The nanobody (VHH) in this run covered a surface formed mostly by one helix and the loop that follows it on its target, an XRE-family DNA-binding transcriptional regulator from Saccharopolyspora. The sequence used may be one domain of that protein.

Target: MYPSLPKLHWNLRMVAAQRGVWKSVTLQNMLAARGHRYSAGKMSALWNGKFQTIKPDDLAALCVTLNCEIGELLSFEPAQTVEPGTRLSLGTTTRETQELSE

Starting nanobody: QVQLQESGGGLVQPGGSLRLSCAASGLTSSNNVMSWYRQAPGKERELVATTASLGGTPQYADSVKGRFTISRDNAKNTVSLQMNSLKPEDTAVYYCNLGDLDSPSDDPYWGQGTQVTVSS

The predicted pose of the binder on its target:
Amino acid sequence: MYPSLPKLHWNLRMVAAQRGVWKSVTLQNMLAARGHRYSAGKMSALWNGKFQTIKPDDLAALCVTLNCEIGELLSFEPAQTVEPGTRLSLGTTTRETQELSE
Amino acid sequence: QVQLQESGGGLVQPGGSLRLSCAASGLTSSNNVMSWYRQAPGKERELVATTASLGGTPQYADSVKGRFTISRDNAKNTVSLQMNSLKPEDTAVYYCNLGDLDSPSDDPYWGQGTQVTVSS
């Protein structure tokens, strides 16, 4: 019996939005103003969370530029068990049949 | 198509309380940031409080910390701002703002604003 793996969430767009930064190009310009130049491709990958690895220097640049903690950029979702066909009980695999209280 | 409906503004004495509410409709996803901004006459619009639907710690302007509390109801996509110990300096038009984090277009949505007046 194997539980699901824990998940990491990349929250850059959320953190940026909470600082009034709505667009990737705006963040790219803010980074460049602080000397952190990223290609359009890398900026897109960071903005959309389409990367397999991230450099510590990239994390630091984002935190300074957005005035945030690393723990705001990454959040951790504990493992959940998902069990098909059962109500709200979660297991290793789930086919949950929706049942609302009545 | 996204619409923001604000309510709860009004006139209140210094030291009083108000609760603002903003309901979002027309959303195609639940992954968003909802915020309150305010603009006093002759001043730039400033961020007051923010919260996110899928995590994130609420953020507050230093001028309101300890007095204002943002909360949200994810099922209804509604955000509220409880404003306590109100001061004349809090007088402003308060705007609800929504950023849809799953939208390809990241233009935020704005409400029409609700007036808060703190006066003796």

Numbering is sequential along each chain and follows no antibody scheme. All structures and rankings here were computed, so they predict binding and do not measure it.

At the start, the binder's Val33 (CDR1) packed against the target helix at Met14, Ala17 and Gln18. From CDR2, Ala52 rested on Met14, Thr50 and the backbone at Thr57 hydrogen-bonded to Gln18, and Gln59 reached Glu72. From CDR3, Leu101 lay on Arg13 and Met14, and both it and Ser103 made backbone hydrogen bonds to Arg13. The binder's Asp107 and Pro108 met the target loop at Lys23 and Trp22. Each step made replacements in the binder and was compared with the parent, the best design up to then.

## Step 1: position 101

Leu101→Asp ranked worse than the starting design. The leucine had covered the target's Met14 and Arg13, and with aspartate there the model could not place the binder reliably. A carboxylate might seem a natural partner for arginine, but this spot probably needed a nonpolar side chain.

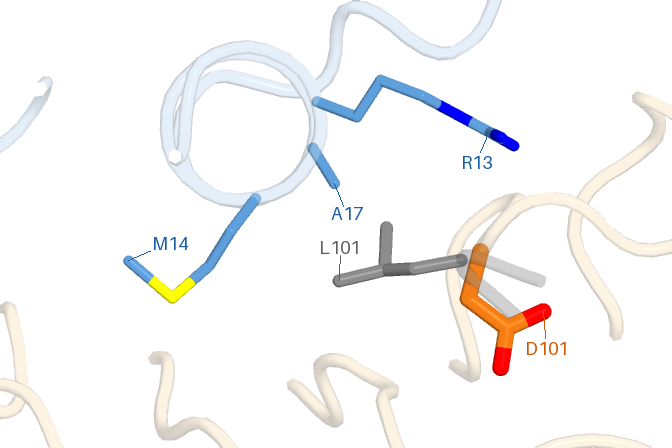
Leu101→Asp laid onto the parent's pose near Arg13, Met14 and Ala17, with the old side chain gray, the new one orange and target residues blue. Each close-up shows one of several predicted models, with close polar atoms joined by dashes; only those that persist from model to model count as bonds in the text.

## Step 2: positions 101 and 108

Leu101→Ile/Pro108→Ala ranked lower. Both replacements altered CDR3 residues that had packed on the target, leucine on Arg13 and Met14 and proline on Trp22. No dependable binding arrangement emerged, and the loss could not be assigned to either change alone.

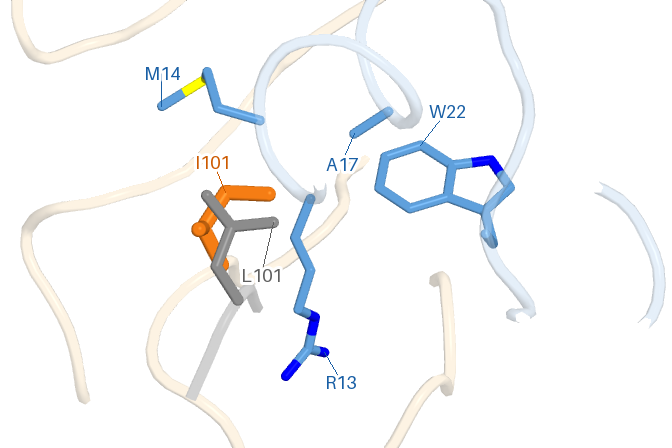
Leu101→Ile, shown with the target's Arg13, Met14, Ala17 and Trp22.

## Step 3: position 55

Gly55→Thr left the ranking about level. Threonine in CDR2 only grazed the target's Met14, as glycine had, and was apparently too short to find a partner. The binder's framework Leu47 came to rest on the target's Arg19 without evident benefit. The starting design remained the parent.

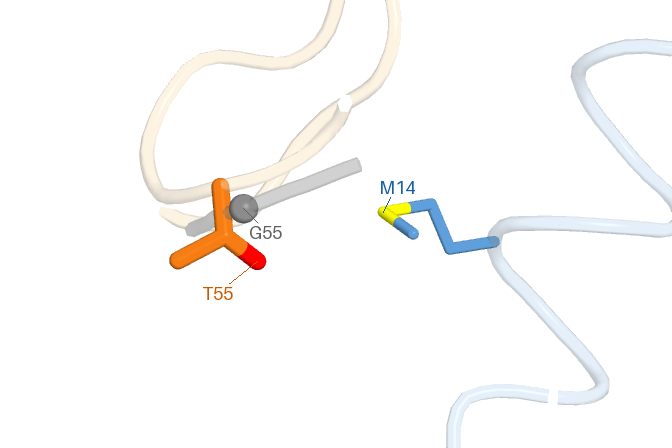
Gly55→Thr beside the target's Met14.

## Step 4: positions 55 and 57

With Gly55→Arg/Thr57→Lys, the design ranked better. Arginine reached beyond Met14 to hydrogen-bond with the target's His9 and Asn11 and to pack on His9, a job suited to its long chain and flat, donor-rich tip. Lys57 simply kept the backbone hydrogen bond to Gln18. The contacts pointed to the arginine, though this step could not separate the two. Both were carried forward.

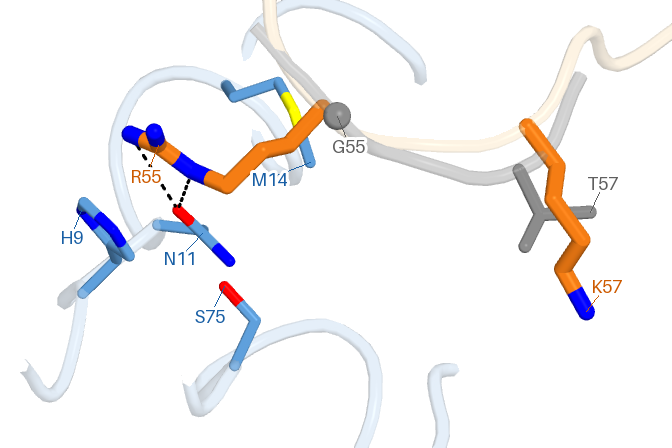
Gly55→Arg/Thr57→Lys, with the target's His9, Asn11, Met14 and Ser75.

## Step 5: position 55

Arg55→Ser ranked below the new parent. Serine gave up His9 and Asn11 and only brushed Met14. Hydrogen bonds from the binder's Gln59 to Glu72 and from Leu101 to Arg13 also disappeared. Since Lys57 was still present, this showed that the arginine itself contributed, probably through a reach that glycine, threonine and serine all lacked.

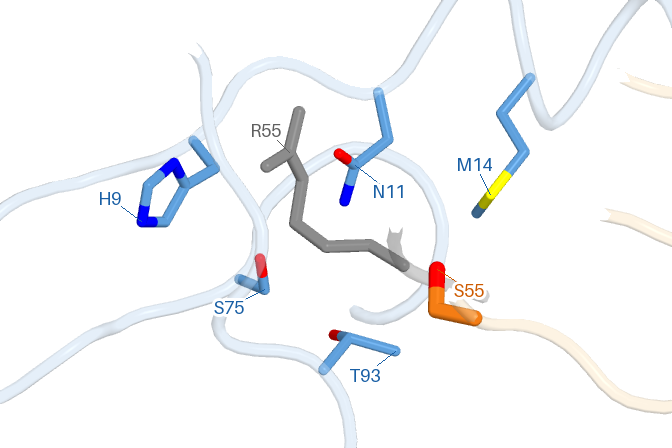
Arg55→Ser near the target's His9, Asn11, Met14 and Ser75.

## Step 6: position 101

On its own, Leu101→Ile ranked worse. Isoleucine kept the backbone hydrogen bond and the packing with the target's Arg13 but no longer packed on Met14. It is as large and as nonpolar as leucine but branches closer to the backbone, which suggested that shape mattered here too.

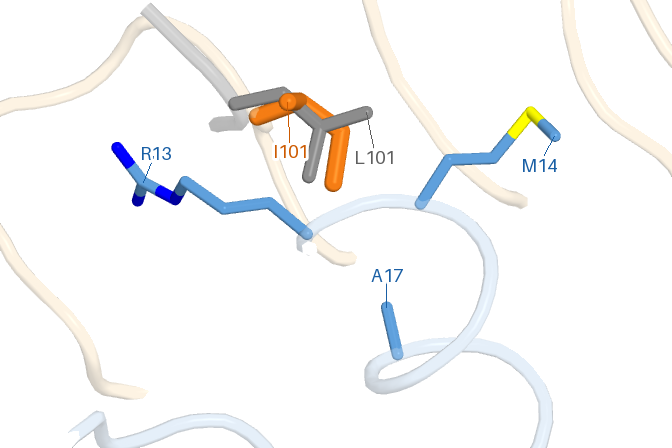
Leu101→Ile with the target's Arg13, Met14 and Ala17.

## Step 7: position 100

Asp100→Glu ranked about the same as the parent and was not kept. This CDR3 residue had only marginal contact with the target's Arg13 in either form. The extra methylene did not produce a salt bridge.

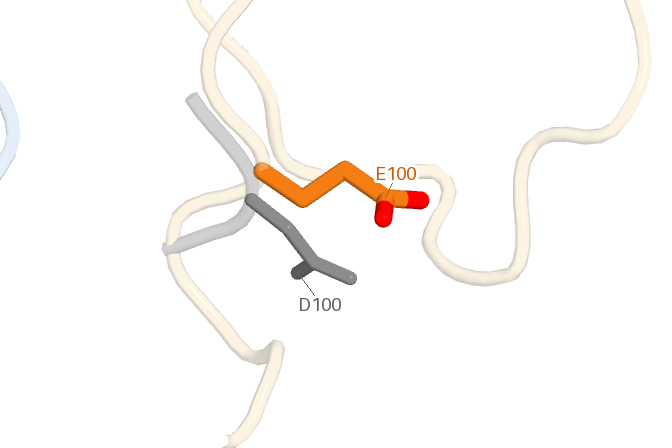
Asp100→Glu, with no target residue close enough to be drawn.

## Step 8: position 101

The ranking fell far lower with Leu101→Arg, and the predicted placement of the binder became uncertain. The replacement put a long, positively charged side chain where leucine had lain against the target's Arg13 and Met14. Repulsion from Arg13 may have compounded the loss of nonpolar fit.

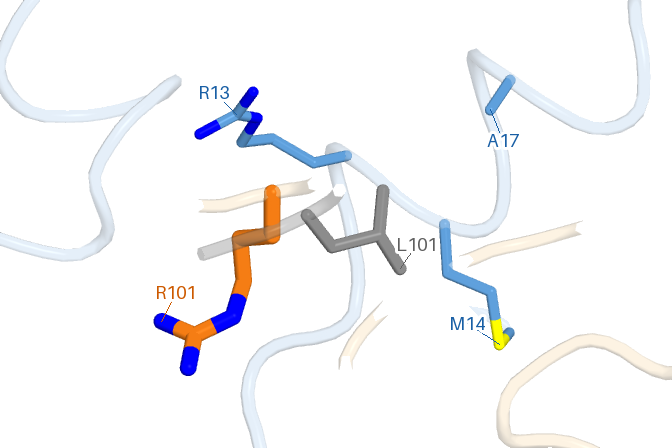
Leu101→Arg laid onto the parent's pose beside the target's Arg13, Met14 and Ala17.

## Step 9: position 56

Gly56→Trp ranked lower. Where glycine in CDR2 had just skimmed Met14, the indole spread across the target's Asn11, Met14, Val15, Gln18 and Glu72. However, the binder's Arg55 lost its packing on His9 and its hydrogen bond to Asn11, and Gln59 let go of Glu72. The added surface seemed to be worth less than the neighboring interactions it displaced.

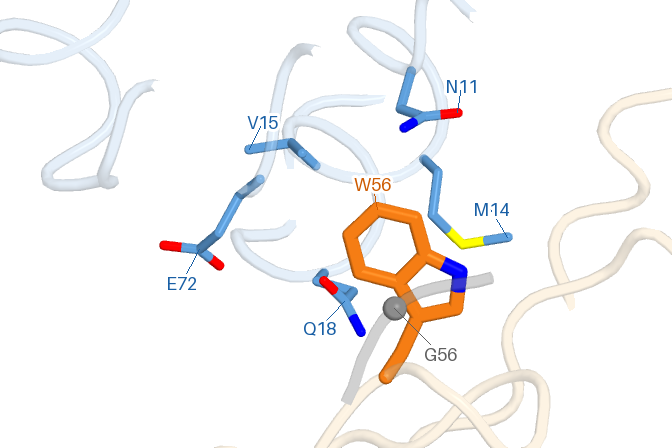
Gly56→Trp among the target's Asn11, Met14, Val15, Gln18 and Glu72.

## Step 10: position 33

Val33→Ala also ranked worse. Valine had sat against Met14, Ala17 and Gln18 on the target helix, and without it the model did not settle on a convincing complex. Removing its methyl groups plausibly spoiled a close fit in the middle of the interface.

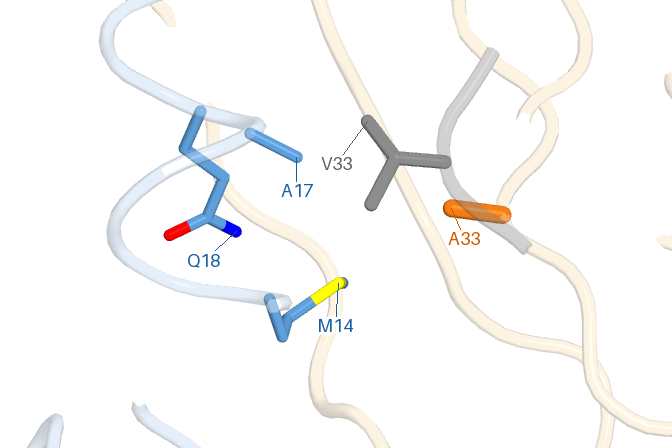
Val33→Ala facing the target's Met14, Ala17 and Gln18.

## Step 11: position 108

Pro108→Lys ranked beneath the parent and left the binder's position in doubt. Proline had packed on the target's Trp22. Its ring suits an aromatic face and also restrains the backbone, so lysine, like alanine earlier, may have cost packing, the shape of CDR3, or both.

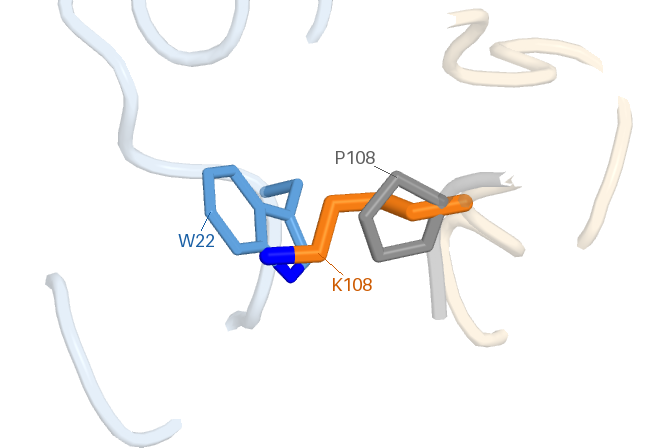
Pro108→Lys laid onto the parent's pose next to the target's Trp22.

## Step 12: positions 101 and 103

The pair Leu101→Gln/Ser103→Val ranked far worse. Both original residues had made backbone hydrogen bonds to the target's Arg13, and no trustworthy pose remained in which to check them. A polar amide was probably a poor substitute for leucine, but the valine's share of the loss was unknown.

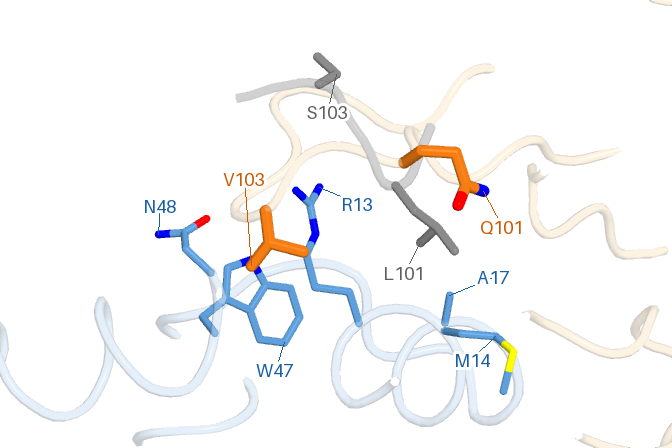
Leu101→Gln/Ser103→Val laid onto the parent's pose, with the target's Arg13, Met14, Ala17, Trp47 and Asn48.

## Step 13: positions 33 and 103

Val33→Tyr/Ser103→Phe ranked far lower, again without a well-determined complex. Aromatic rings replaced small residues that had met the target closely, valine at Met14, Ala17 and Gln18 and serine at Arg13. Crowding was a plausible cause, although neither replacement was tested alone.

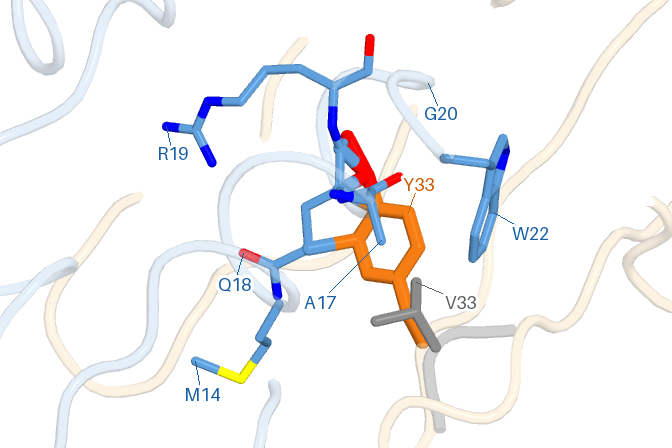
Val33→Tyr with the target's Met14, Ala17, Gln18, Arg19 and Trp22.

## Step 14: position 106

Asp106→Glu ranked higher than the parent. Aspartate in CDR3 had only packed on the target's Lys23. Glutamate kept that contact and added hydrogen bonds to the backbone and side chain of Ser24 and to Trp47. With the charge unchanged, the gain probably came from length, as the carboxylate could now reach these donors. The same replacement had found no such partners at position 100. Glu106 was carried forward.

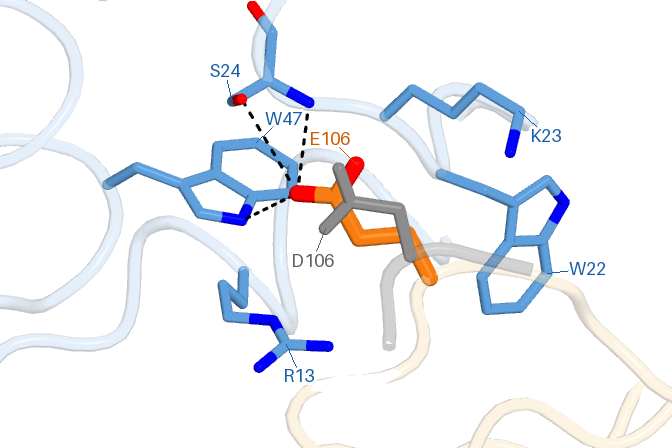
Asp106→Glu with the target's Trp22, Lys23, Ser24 and Trp47.

## Step 15: positions 56 and 59

Gly56→Tyr/Gln59→Arg ranked worse. Tyrosine packed on the target's Asn11 and Met14 and hydrogen-bonded to Asn11, while the binder's Arg55 lost its hydrogen bond to His9. Gln59 had by now been bridging the target's Arg19 and Glu72. Arginine lost those hydrogen bonds and packed on Gln18 and Arg19, bringing like charges together.

Elsewhere, the binder's Leu47 gained packing on Arg19 and Val33 lost it on Gln18. Either crowding near Arg55 or charge repulsion could have explained the drop.

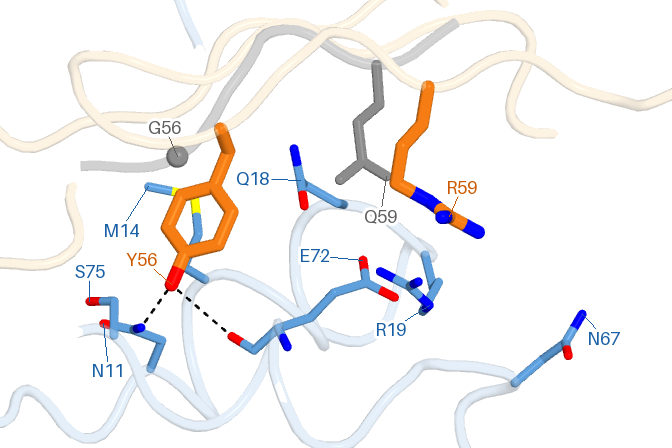
Gly56→Tyr/Gln59→Arg near the target's Asn11, Met14, Gln18, Arg19 and Glu72.

## Step 16: position 99

Gly99→Val produced a design that ranked better. Glycine in CDR3 had scarcely met the target's Trp22, whereas valine packed on both Trp22 and Ala17. The binder's framework residues Tyr37 and Trp110 also closed onto Trp22. Valine appeared to fill a gap and complete a nonpolar pocket around the indole. This design became the parent.

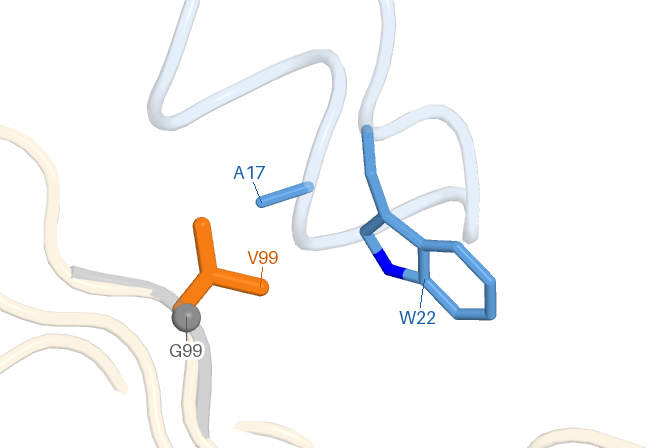
Gly99→Val with the target's Ala17 and Trp22.

## Step 17: position 101

In this parent, Leu101→Asp ranked far worse. Aspartate still packed on the target's Met14 but lost the packing and backbone hydrogen bond with Arg13, and the binder shifted. Its Ala52 left Met14, and Arg55 lost packing on His9 and its hydrogen bond to Asn11 while picking up Ser75. The leucine seemed to help hold the whole binder in register, even after the gains elsewhere.

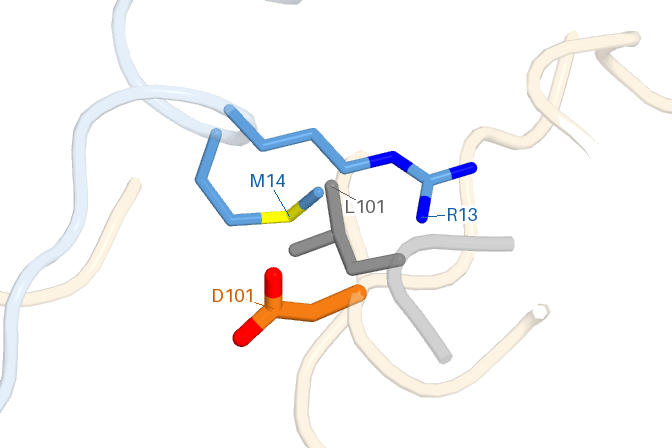
Leu101→Asp beside the target's Arg13 and Met14.

## Step 18: position 107

Asp107→Gly ranked far below the parent. The salt bridge to the target's Lys23 vanished, glycine made no lasting contact, and the binder moved. Its Glu106 lost packing on Lys23 and the hydrogen bond to the Ser24 backbone, and Ser103 lost its bond to Arg13. The missing charge, glycine's flexibility, or both probably loosened this stretch of CDR3.

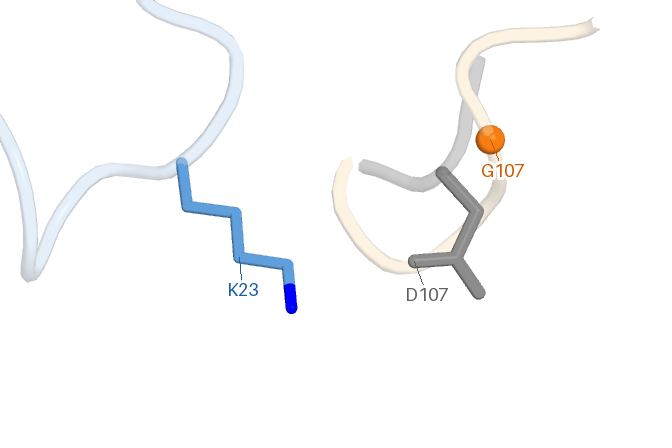
Asp107→Gly near the target's Lys23.

## The resulting design

The best design came from step 16 and carried Gly55→Arg/Thr57→Lys/Gly99→Val/Asp106→Glu. It ranked far better than the start, with moderate confidence in its predicted interface.

Final nanobody: QVQLQESGGGLVQPGGSLRLSCAASGLTSSNNVMSWYRQAPGKERELVATTASLRGKPQYADSVKGRFTISRDNAKNTVSLQMNSLKPEDTAVYYCNLVDLDSPSEDPYWGQGTQVTVSS

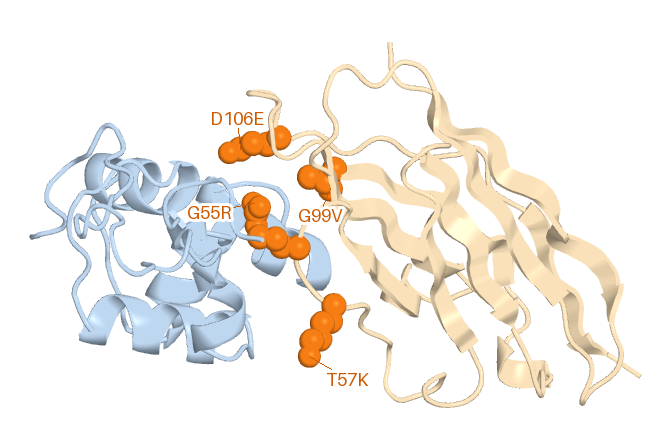
The whole final complex, with the target pale blue, the binder pale orange and the side chains that differ from the start as orange spheres.

## What the target wanted

At the center, the predictions favored closely fitting nonpolar side chains. The binder's Leu101 lay on the target's Arg13 and Met14, Val33 on Met14 and Ala17, and Val99 on Ala17 and Trp22, with Pro108, Tyr37 and Trp110 also gathered around Trp22. Leu101 was especially exacting, since even isoleucine ranked lower.

Around that core, they favored polar side chains long enough to reach a partner: the binder's Arg55 for the target's His9 and Asn11, Glu106 for Ser24 and Trp47, and Asp107 for a salt bridge with Lys23. Gln59 suited the oppositely charged Arg19 and Glu72, perhaps because its neutral amide can both accept and donate hydrogen bonds. Lys57 and Ser103 made backbone hydrogen bonds, and their side-chain preferences were never isolated.

The predictions argued against charge at binder position 101, shortening the side chain at 33 or 55, and giving up Pro108 or Asp107. They also disfavored a large ring at 56, which gained contacts while disturbing those of Arg55. More tentatively, because these changes came in pairs, they argued against aromatic residues at 33 and 103 and a positive charge at 59, beside the target's Arg19.